A tryptophan sits in the midst of this binding site, with a histidine and arginines on one side and a tyrosine and a short loop on the other. It belongs to the target, a GCN5-related N-acetyltransferase from Alteromonadaceae.

Target sequence: MYTSFFQSQPKKSAQLKSTERLNNLEQFLHYAKNVLPSIALTKKNAWPIQHDHCFMRVILDNVVGCAWYEVIPSPAYKNLTDEQASAALNLARQIATESVSLHALNQRSKQWRNKQLKLEF

The starting design is a helical minibinder of 93 residues: NGVNVMKRLNETLMGIVERATDEQYEDYIRIVREMIEDARRRADAISRKMARGEATLEEVDEKQIYKDLMQVLDAVLEALQARLAAARRRAAQ

The two are predicted to dock like this:
Amino acid sequence: MYTSFFQSQPKKSAQLKSTERLNNLEQFLHYAKNVLPSIALTKKNAWPIQHDHCFMRVILDNVVGCAWYEVIPSPAYKNLTDEQASAALNLARQIATESVSLHALNQRSKQWRNKQLKLEF
Amino acid sequence: NGVNVMKRLNETLMGIVERATDEQYEDYIRIVREMIEDARRRADAISRKMARGEATLEEVDEKQIYKDLMQVLDAVLEALQARLAAARRRAAQ
């Protein structure tokens, strides 16, 4: 007679990893759409950005290290990899707790997007 | 591929900024601000449909495309504003 129990827990399946990506994505979108704009409103212009599309830009640019549309197909929200969704959520949380400088993140995002104006070299 | 419609749009709009004369910056700033506001209104209209449970999957994607577009337009606006400021400094010398 065989038993179904083993000495160790099964490793995560591809289906479980897909569920974790969706959970990370949903939480990230909640931060970008709701949590971060609400905090910005309480800050009365202390933060350099206030709107959901700006938080999406700043977070995703800093996750990928360039304007995100260089590596993520549009619409961005549904085209993140597992690693990108996890990193985006972690960064969104760090912004919310002010454990990273939003000003620095915003400046890097702007610098990456402004580079295309230098075409003559 | 990896080719993104937002990348192509950004290249086109920044090319227009690059070719603009100093006298065009104020008009281009006004136009880009109107485009940002239109995109916001269209995204907000879809958000209201979503809240009523009336948005299609295509409309949800469309809303996010308007949001991505606003990111591109914000960068174009900033570039125009920086160029206008530089043009005004030159004119004051």

The binder's third helix runs across that tryptophan, Trp68, and the target's His53, while its first helix and the loop before it gather around the target's Tyr69. Each candidate is made from the best design so far, the parent sequence, and compared with it. All structures and effects on binding are computed, and none has been tested experimentally.

## Candidate 1: Arg83

The first candidate has threonine in place of the binder's Arg83. Of the two, parent sequence and variant, the parent is predicted to be the better binder by far.

Arg83 lies late in helix 3 and has no lasting contact with the target, yet with threonine the binder can no longer be placed reliably. The contacts don't explain this, though a β-branched side chain may destabilize the helix.

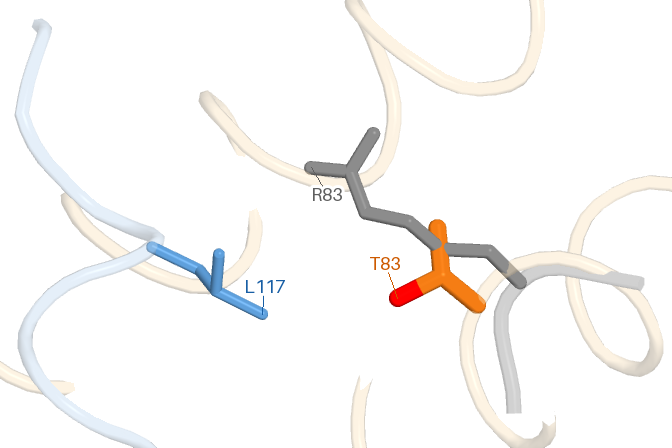
Threonine (orange) in place of Arg83 (gray) near the target's Leu117 (blue), with the variant laid onto the parent's pose. Throughout, dashed lines are the polar contacts of just the one model drawn; the text counts only contacts that most of the models share.

## Candidate 2: Glu78

With aspartate in place of the binder's Glu78, the predicted consequence is preserved binding, and the parent sequence stays.

From helix 3, the glutamate lies against the target's Lys110 and forms a salt bridge with it. Aspartate, a methylene shorter, only grazes the lysine, which suggests that this ion pair contributes little.

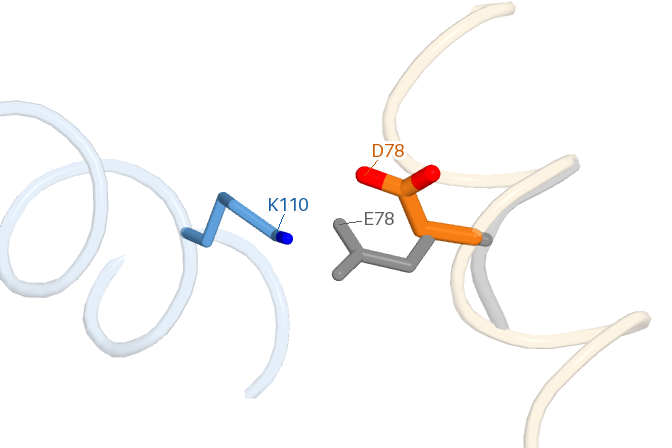
Aspartate in place of Glu78, with the target's Lys110.

## Candidate 3: Met14 and Glu18

Binding is next evaluated for lysine in place of Met14 and leucine in place of Glu18, both in the binder's first helix. Together they are predicted to hurt it badly.

Position 14 still rests on the target's Leu117 and position 18 still only brushes it, but the binder shifts, and its Lys7 no longer packs against the target's Tyr69. A charge may be a poor replacement for methionine beside a leucine, although the two mutations cannot be judged separately. Neither is kept.

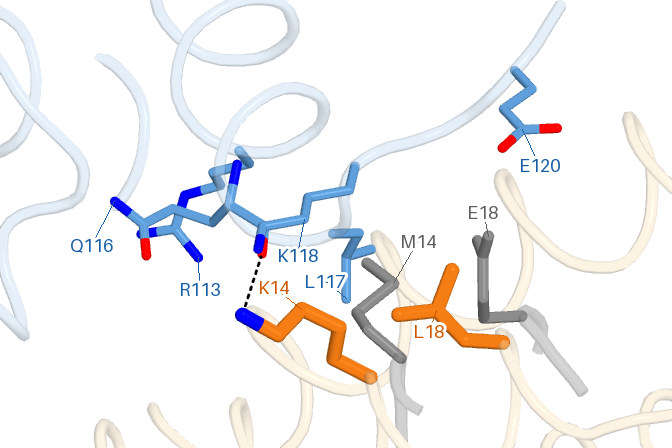
Lysine in place of Met14 and leucine in place of Glu18, with the target's Arg113, Gln116, Leu117, Lys118 and Glu120.

## Candidate 4: Gln71

Here the binder has glutamate in place of Gln71. Between this variant and the parent sequence, modelled binding strongly favors the parent.

Gln71 reaches from helix 3 into the center of the site, among the target's His53, Arg57 and Trp68, and hydrogen bonds to the His53 backbone, Trp68 and Arg113. With glutamate, no dependable binding mode emerges. The nearby arginines might seem to invite an acid, but an amide can both donate and accept hydrogen bonds, whereas a carboxylate only accepts and is costlier to strip of water. Either difference could matter here.

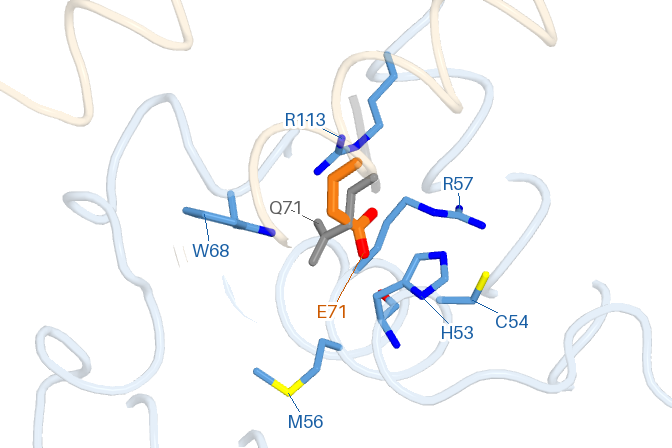
Glutamate in place of Gln71, among the target's His53, Arg57, Trp68 and Arg113.

## Candidate 5: Asn4 and Gln71

This binder carries aspartate in place of Asn4 and leucine in place of Gln71. The expected consequence is greatly weakened binding, so both are dropped.

Asn4, in the binder's opening loop, leans on the target's Tyr69 and hydrogen bonds to the backbone of its Ile72. Aspartate lacks the amide's donor, and leucine can make none of Gln71's side-chain hydrogen bonds. The variant's position on the target is uncertain, and either mutation could be responsible.

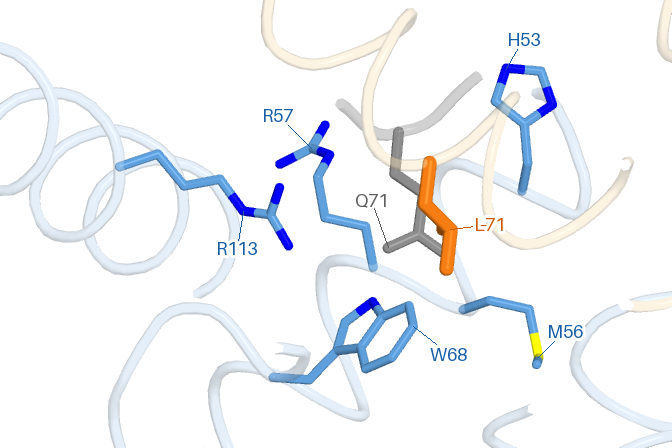
Leucine in place of Gln71, with the target's His53, Met56, Arg57, Trp68 and Arg113.

## Candidate 6: Glu18 and Leu57

Arginine in place of the binder's Glu18 is evaluated with alanine in place of its Leu57. The pair is predicted to help binding, and both enter the parent sequence.

Where Glu18 hardly reached the target's Leu117, the longer arginine lies against its Glu120, putting a positive charge by an acidic residue. Position 57, in helix 3, has no consistent target contact before or after. The arginine is the more obvious explanation, but alanine favors helices, and this candidate does not separate them.

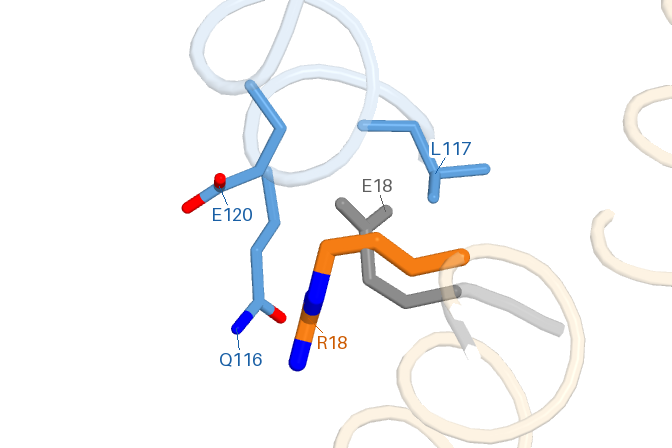
Arginine in place of Glu18, with the target's Gln116, Leu117 and Glu120.

## Candidate 7: Gln71

Now the binder has aspartate in place of Gln71. Of the two sequences, the better predicted binder is the parent.

Aspartate keeps the contact with the target's Arg57 and the hydrogen bond to Trp68, and it forms a salt bridge with Arg113. However, it loses His53, backbone hydrogen bond included, and no longer packs against Trp68. New hydrogen bonds from the binder's Arg18 and Gln64, to the target's Gln116 backbone and Lys33 respectively, apparently do not compensate.

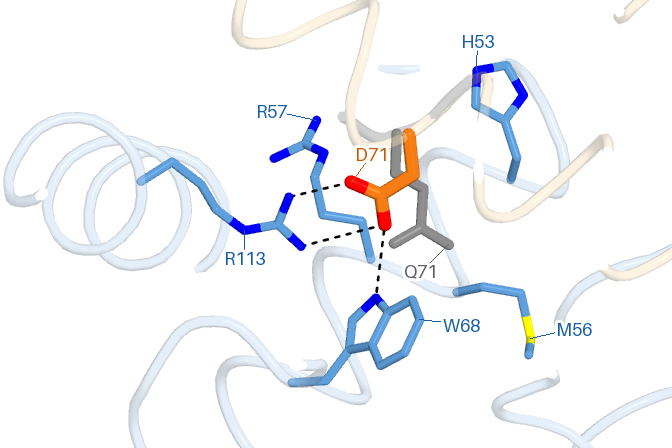
Aspartate in place of Gln71, among the target's His53, Arg57, Trp68 and Arg113.

## Candidate 8: Lys67

The computed consequence of isoleucine in place of the binder's Lys67 is strengthened binding, and the mutation is carried forward.

This helix 3 lysine pairs with the target's Asp52 and touches His53. Isoleucine gives up the salt bridge and sits against His53 and Met56, a surface that plausibly suits a hydrophobic side chain. Asp52 finds a new partner in the binder's Arg40, so its charge remains paired.

Elsewhere, the binder's Asn4 gains a hydrogen bond to the target's Ser74 and its Met6 meets Trp68, while some packing against the target's Ser74, Lys78 and Leu117 is lost. The benefit may come from this whole rearrangement.

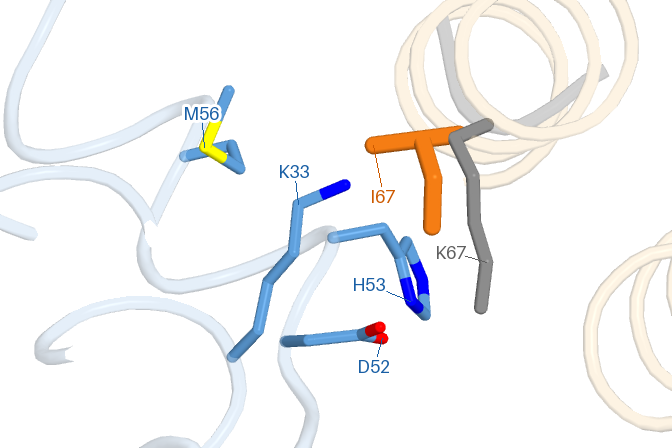
Isoleucine in place of Lys67, with the target's Lys33, Asp52, His53 and Met56.

## Candidate 9: Gln71

Binding is evaluated for methionine in place of the binder's Gln71, which is predicted to hurt it severely. The parent sequence stands.

Methionine nestles against the target's His53, Met56, Arg57, Leu60 and Trp68 but loses glutamine's hydrogen bond to Trp68. The binder's Ile67 and Asp74 also let go of His53, and contacts with the target's Ser74 and Pro75 are rearranged. Broader packing seems a poor substitute for polar bonding at this position.

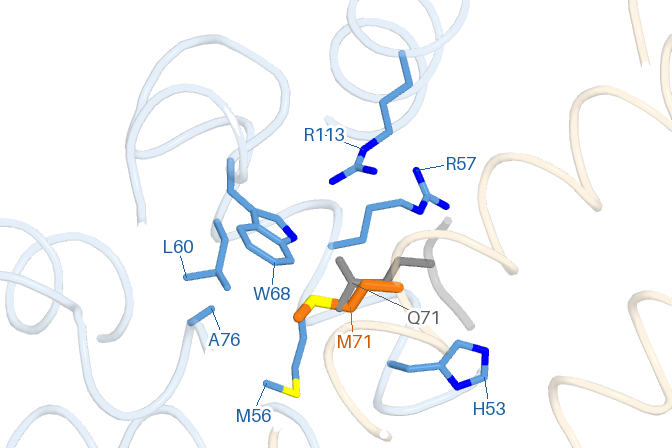
Methionine in place of Gln71, with the target's His53, Met56, Arg57, Leu60 and Trp68.

## Candidate 10: Arg18

This candidate has serine in place of the binder's Arg18. Of the variant and the parent sequence, neither is predicted to bind better, and arginine stays.

Arg18 lies along the target's Glu120 and Phe121, whereas serine makes no persistent contact. A new hydrogen bond from the binder's Glu78 to the target's Asn114 may offset that. The arginine thus looks dispensable, and the gain in candidate 6 could instead reflect removal of the glutamate or the change at position 57.

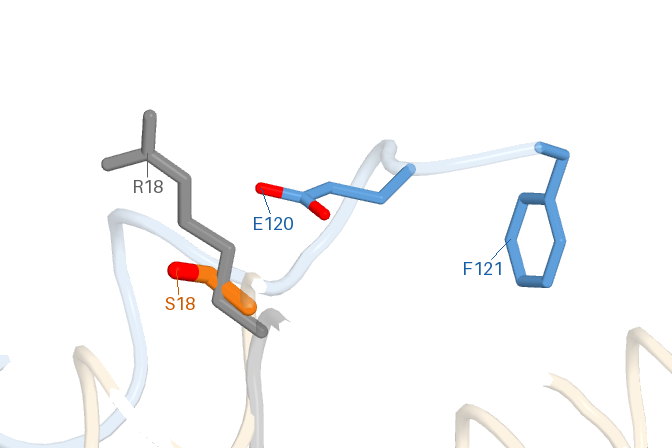
Serine in place of Arg18, with the target's Glu120 and Phe121.

## Candidate 11: Met6 and Met70

With alanine in place of Met6 and leucine in place of Met70 in the binder, the modelled consequence is weakened binding. Neither is retained.

In helix 1, Met6 spans the target's Trp68 and Tyr69, while alanine reaches only Tyr69. In helix 3, leucine contacts the target's His53 as methionine did, and the binder's Ile65 picks up the target's Pro75. Reduced cover of the aromatic rings is a reasonable suspect, but an effect of the leucine cannot be excluded.

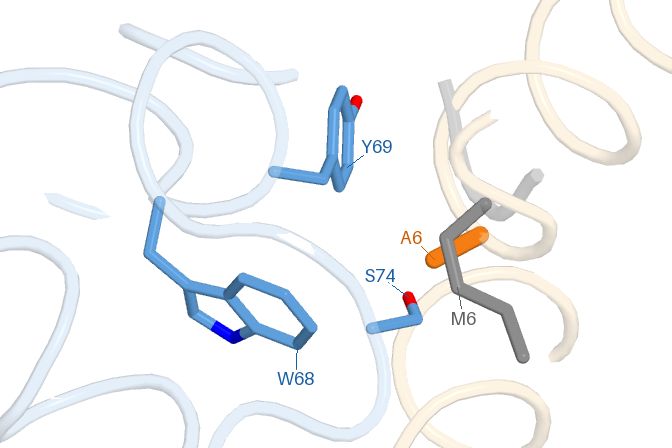
Alanine in place of Met6, with the target's Trp68, Tyr69 and Ser74.

## Candidate 12: Arg40

Next to be evaluated is tyrosine in place of the binder's Arg40, which greatly harms predicted binding and is discarded.

From helix 2, Arg40 forms a salt bridge with the target's Asp52 and a hydrogen bond with His53. The tyrosine variant has no convincing placement on the target. With the binder's Lys67 already gone, a neutral ring here probably leaves Asp52 without a countercharge.

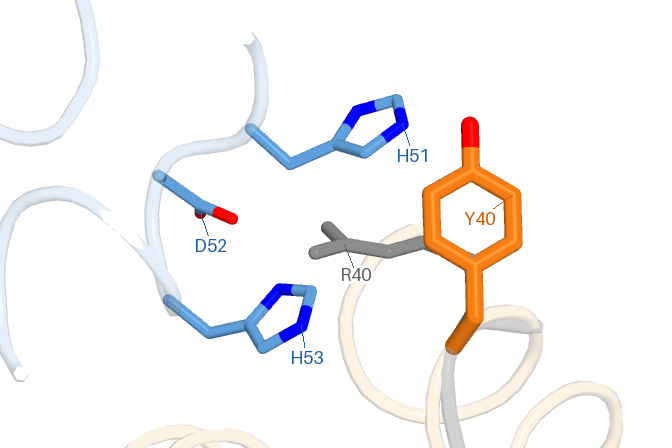
Tyrosine in place of Arg40, laid onto the parent's pose beside the target's His51, Asp52 and His53.

## Candidate 13: Asp68

The binder now takes glutamate in place of Asp68, in helix 3. Of the two, the variant is expected to bind better, and it becomes the parent sequence.

Aspartate already touches the target's Trp68 and hydrogen bonds to the Ala76 backbone. Glutamate keeps both and adds packing against Pro75 and a hydrogen bond to Ser74, so the extra methylene seems to give a better reach to this target loop. The binder's Asp61 also regains its packing against the target's Lys78, although Met6 of the binder slips off Trp68.

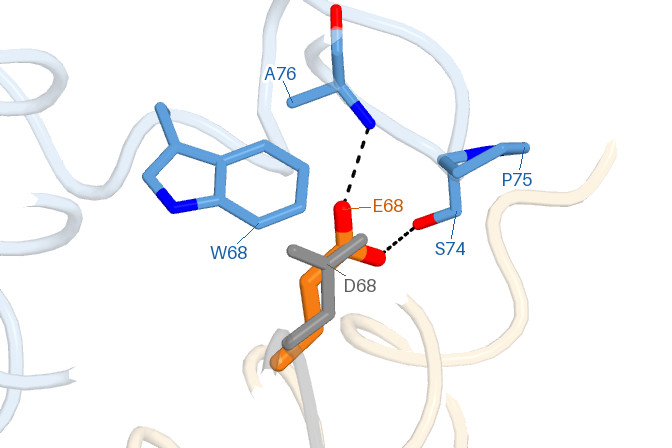
Glutamate in place of Asp68, with the target's Trp68, Ser74, Pro75 and Ala76.

## Candidate 14: Ala75

For aspartate in place of the binder's Ala75, the predicted consequence is essentially unchanged binding, so alanine remains.

This helix 3 alanine scarcely meets the target's Arg113, while aspartate lies against it in a salt bridge. The binder's Ala79 also reaches the target's Leu117, but its Arg18 loses a salt bridge to Glu120 and its Glu78 stops packing against Lys110. The gains and losses may simply cancel.

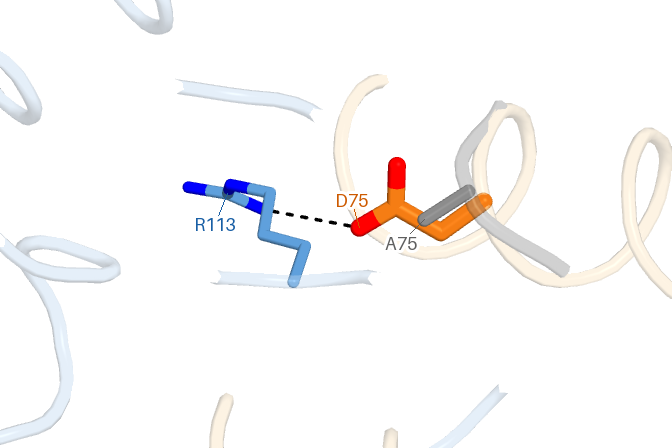
Aspartate in place of Ala75, with the target's Arg113.

## Candidate 15: Gln71

Aspartate in place of the binder's Gln71 is evaluated again, now alongside Ile67 and Glu68. It hurts modelled binding and is not kept.

As before, aspartate holds the target's Arg57 and Trp68 and pairs with Arg113, but loses both packing and the backbone hydrogen bond at His53. The binder's Met6 returns to Trp68, while its Asn4 and Arg83 lose the target's Ser74 and Phe121 respectively. The repeated result suggests that the salt bridge cannot replace glutamine's hold on His53.

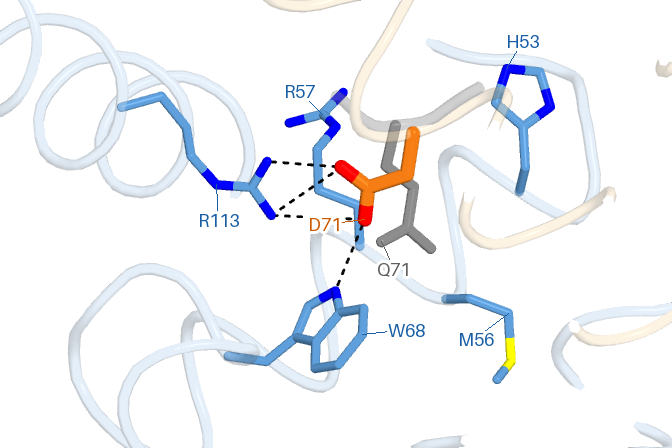
Aspartate in place of Gln71, with the target's His53, Met56, Arg57, Trp68 and Arg113.

## Candidate 16: Glu68

This binder has alanine in place of Glu68. Of the two, the parent sequence is much the better predicted binder.

Alanine still touches the target's Trp68 but loses Pro75 and the hydrogen bonds to Ser74 and the Ala76 backbone. The binder's Gln64 takes up Pro75, while outlying interactions with the target's Lys78, Glu120 and Phe121 lapse. Together with the aspartate comparison, this points to a carboxylate anchoring the binder to the loop.

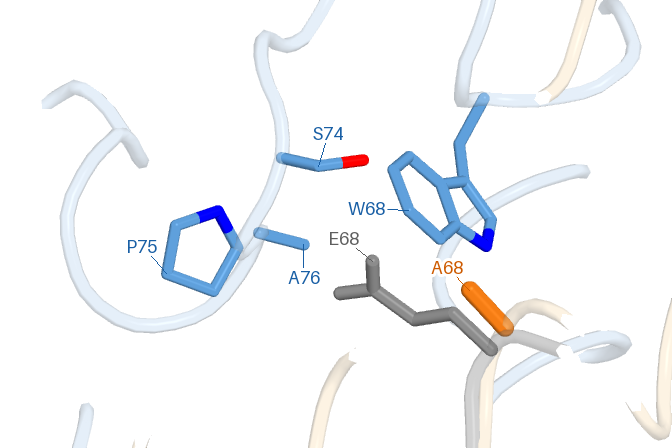
Alanine in place of Glu68, with the target's Trp68, Ser74, Pro75 and Ala76.

## The resulting design

The best design is candidate 13, which carries Arg18, Ala57, Ile67 and Glu68. It is predicted to bind far better than the starting design, and its interface is modelled with confidence.

Final sequence: NGVNVMKRLNETLMGIVRRATDEQYEDYIRIVREMIEDARRRADAISRKMARGEATAEEVDEKQIYIELMQVLDAVLEALQARLAAARRRAAQ

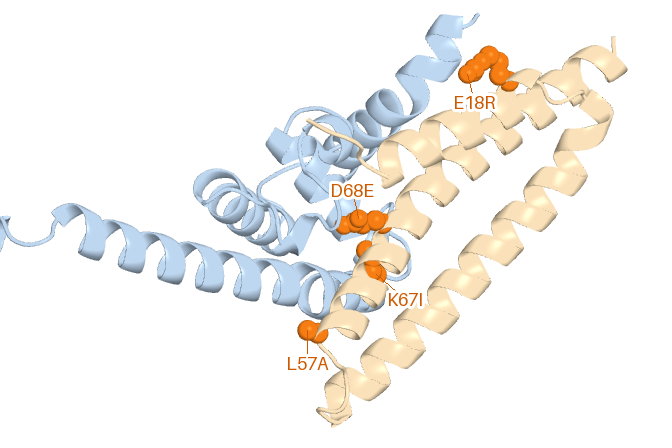
The final complex, with the target pale blue, the binder pale orange and the side chains that differ from the start as orange spheres.

## What this target wants

The predictions favor a helix that presents well-fitted polar groups around the target's His53 and Trp68. At binder position 71 that means glutamine, which outperforms both acids and methionine. At 68 it means glutamate, long enough to engage the target from Ser74 to Ala76. Hydrophobic isoleucine is favored at 67, with the binder's Arg40 supplying the countercharge for the target's Asp52.

The binder's Asn4, Met6, Lys7 and Asn10 surround the target's Tyr69 and, like its Met14, seem best retained, though none was changed alone. Positions 18, 75 and 78 are more tolerant, and adding or removing their charged contacts makes little predicted difference. The models argue against replacing Gln71, trimming Glu68 to alanine, or putting tyrosine at 40 or threonine at 83, a position that matters even when it has no steady hold on the target.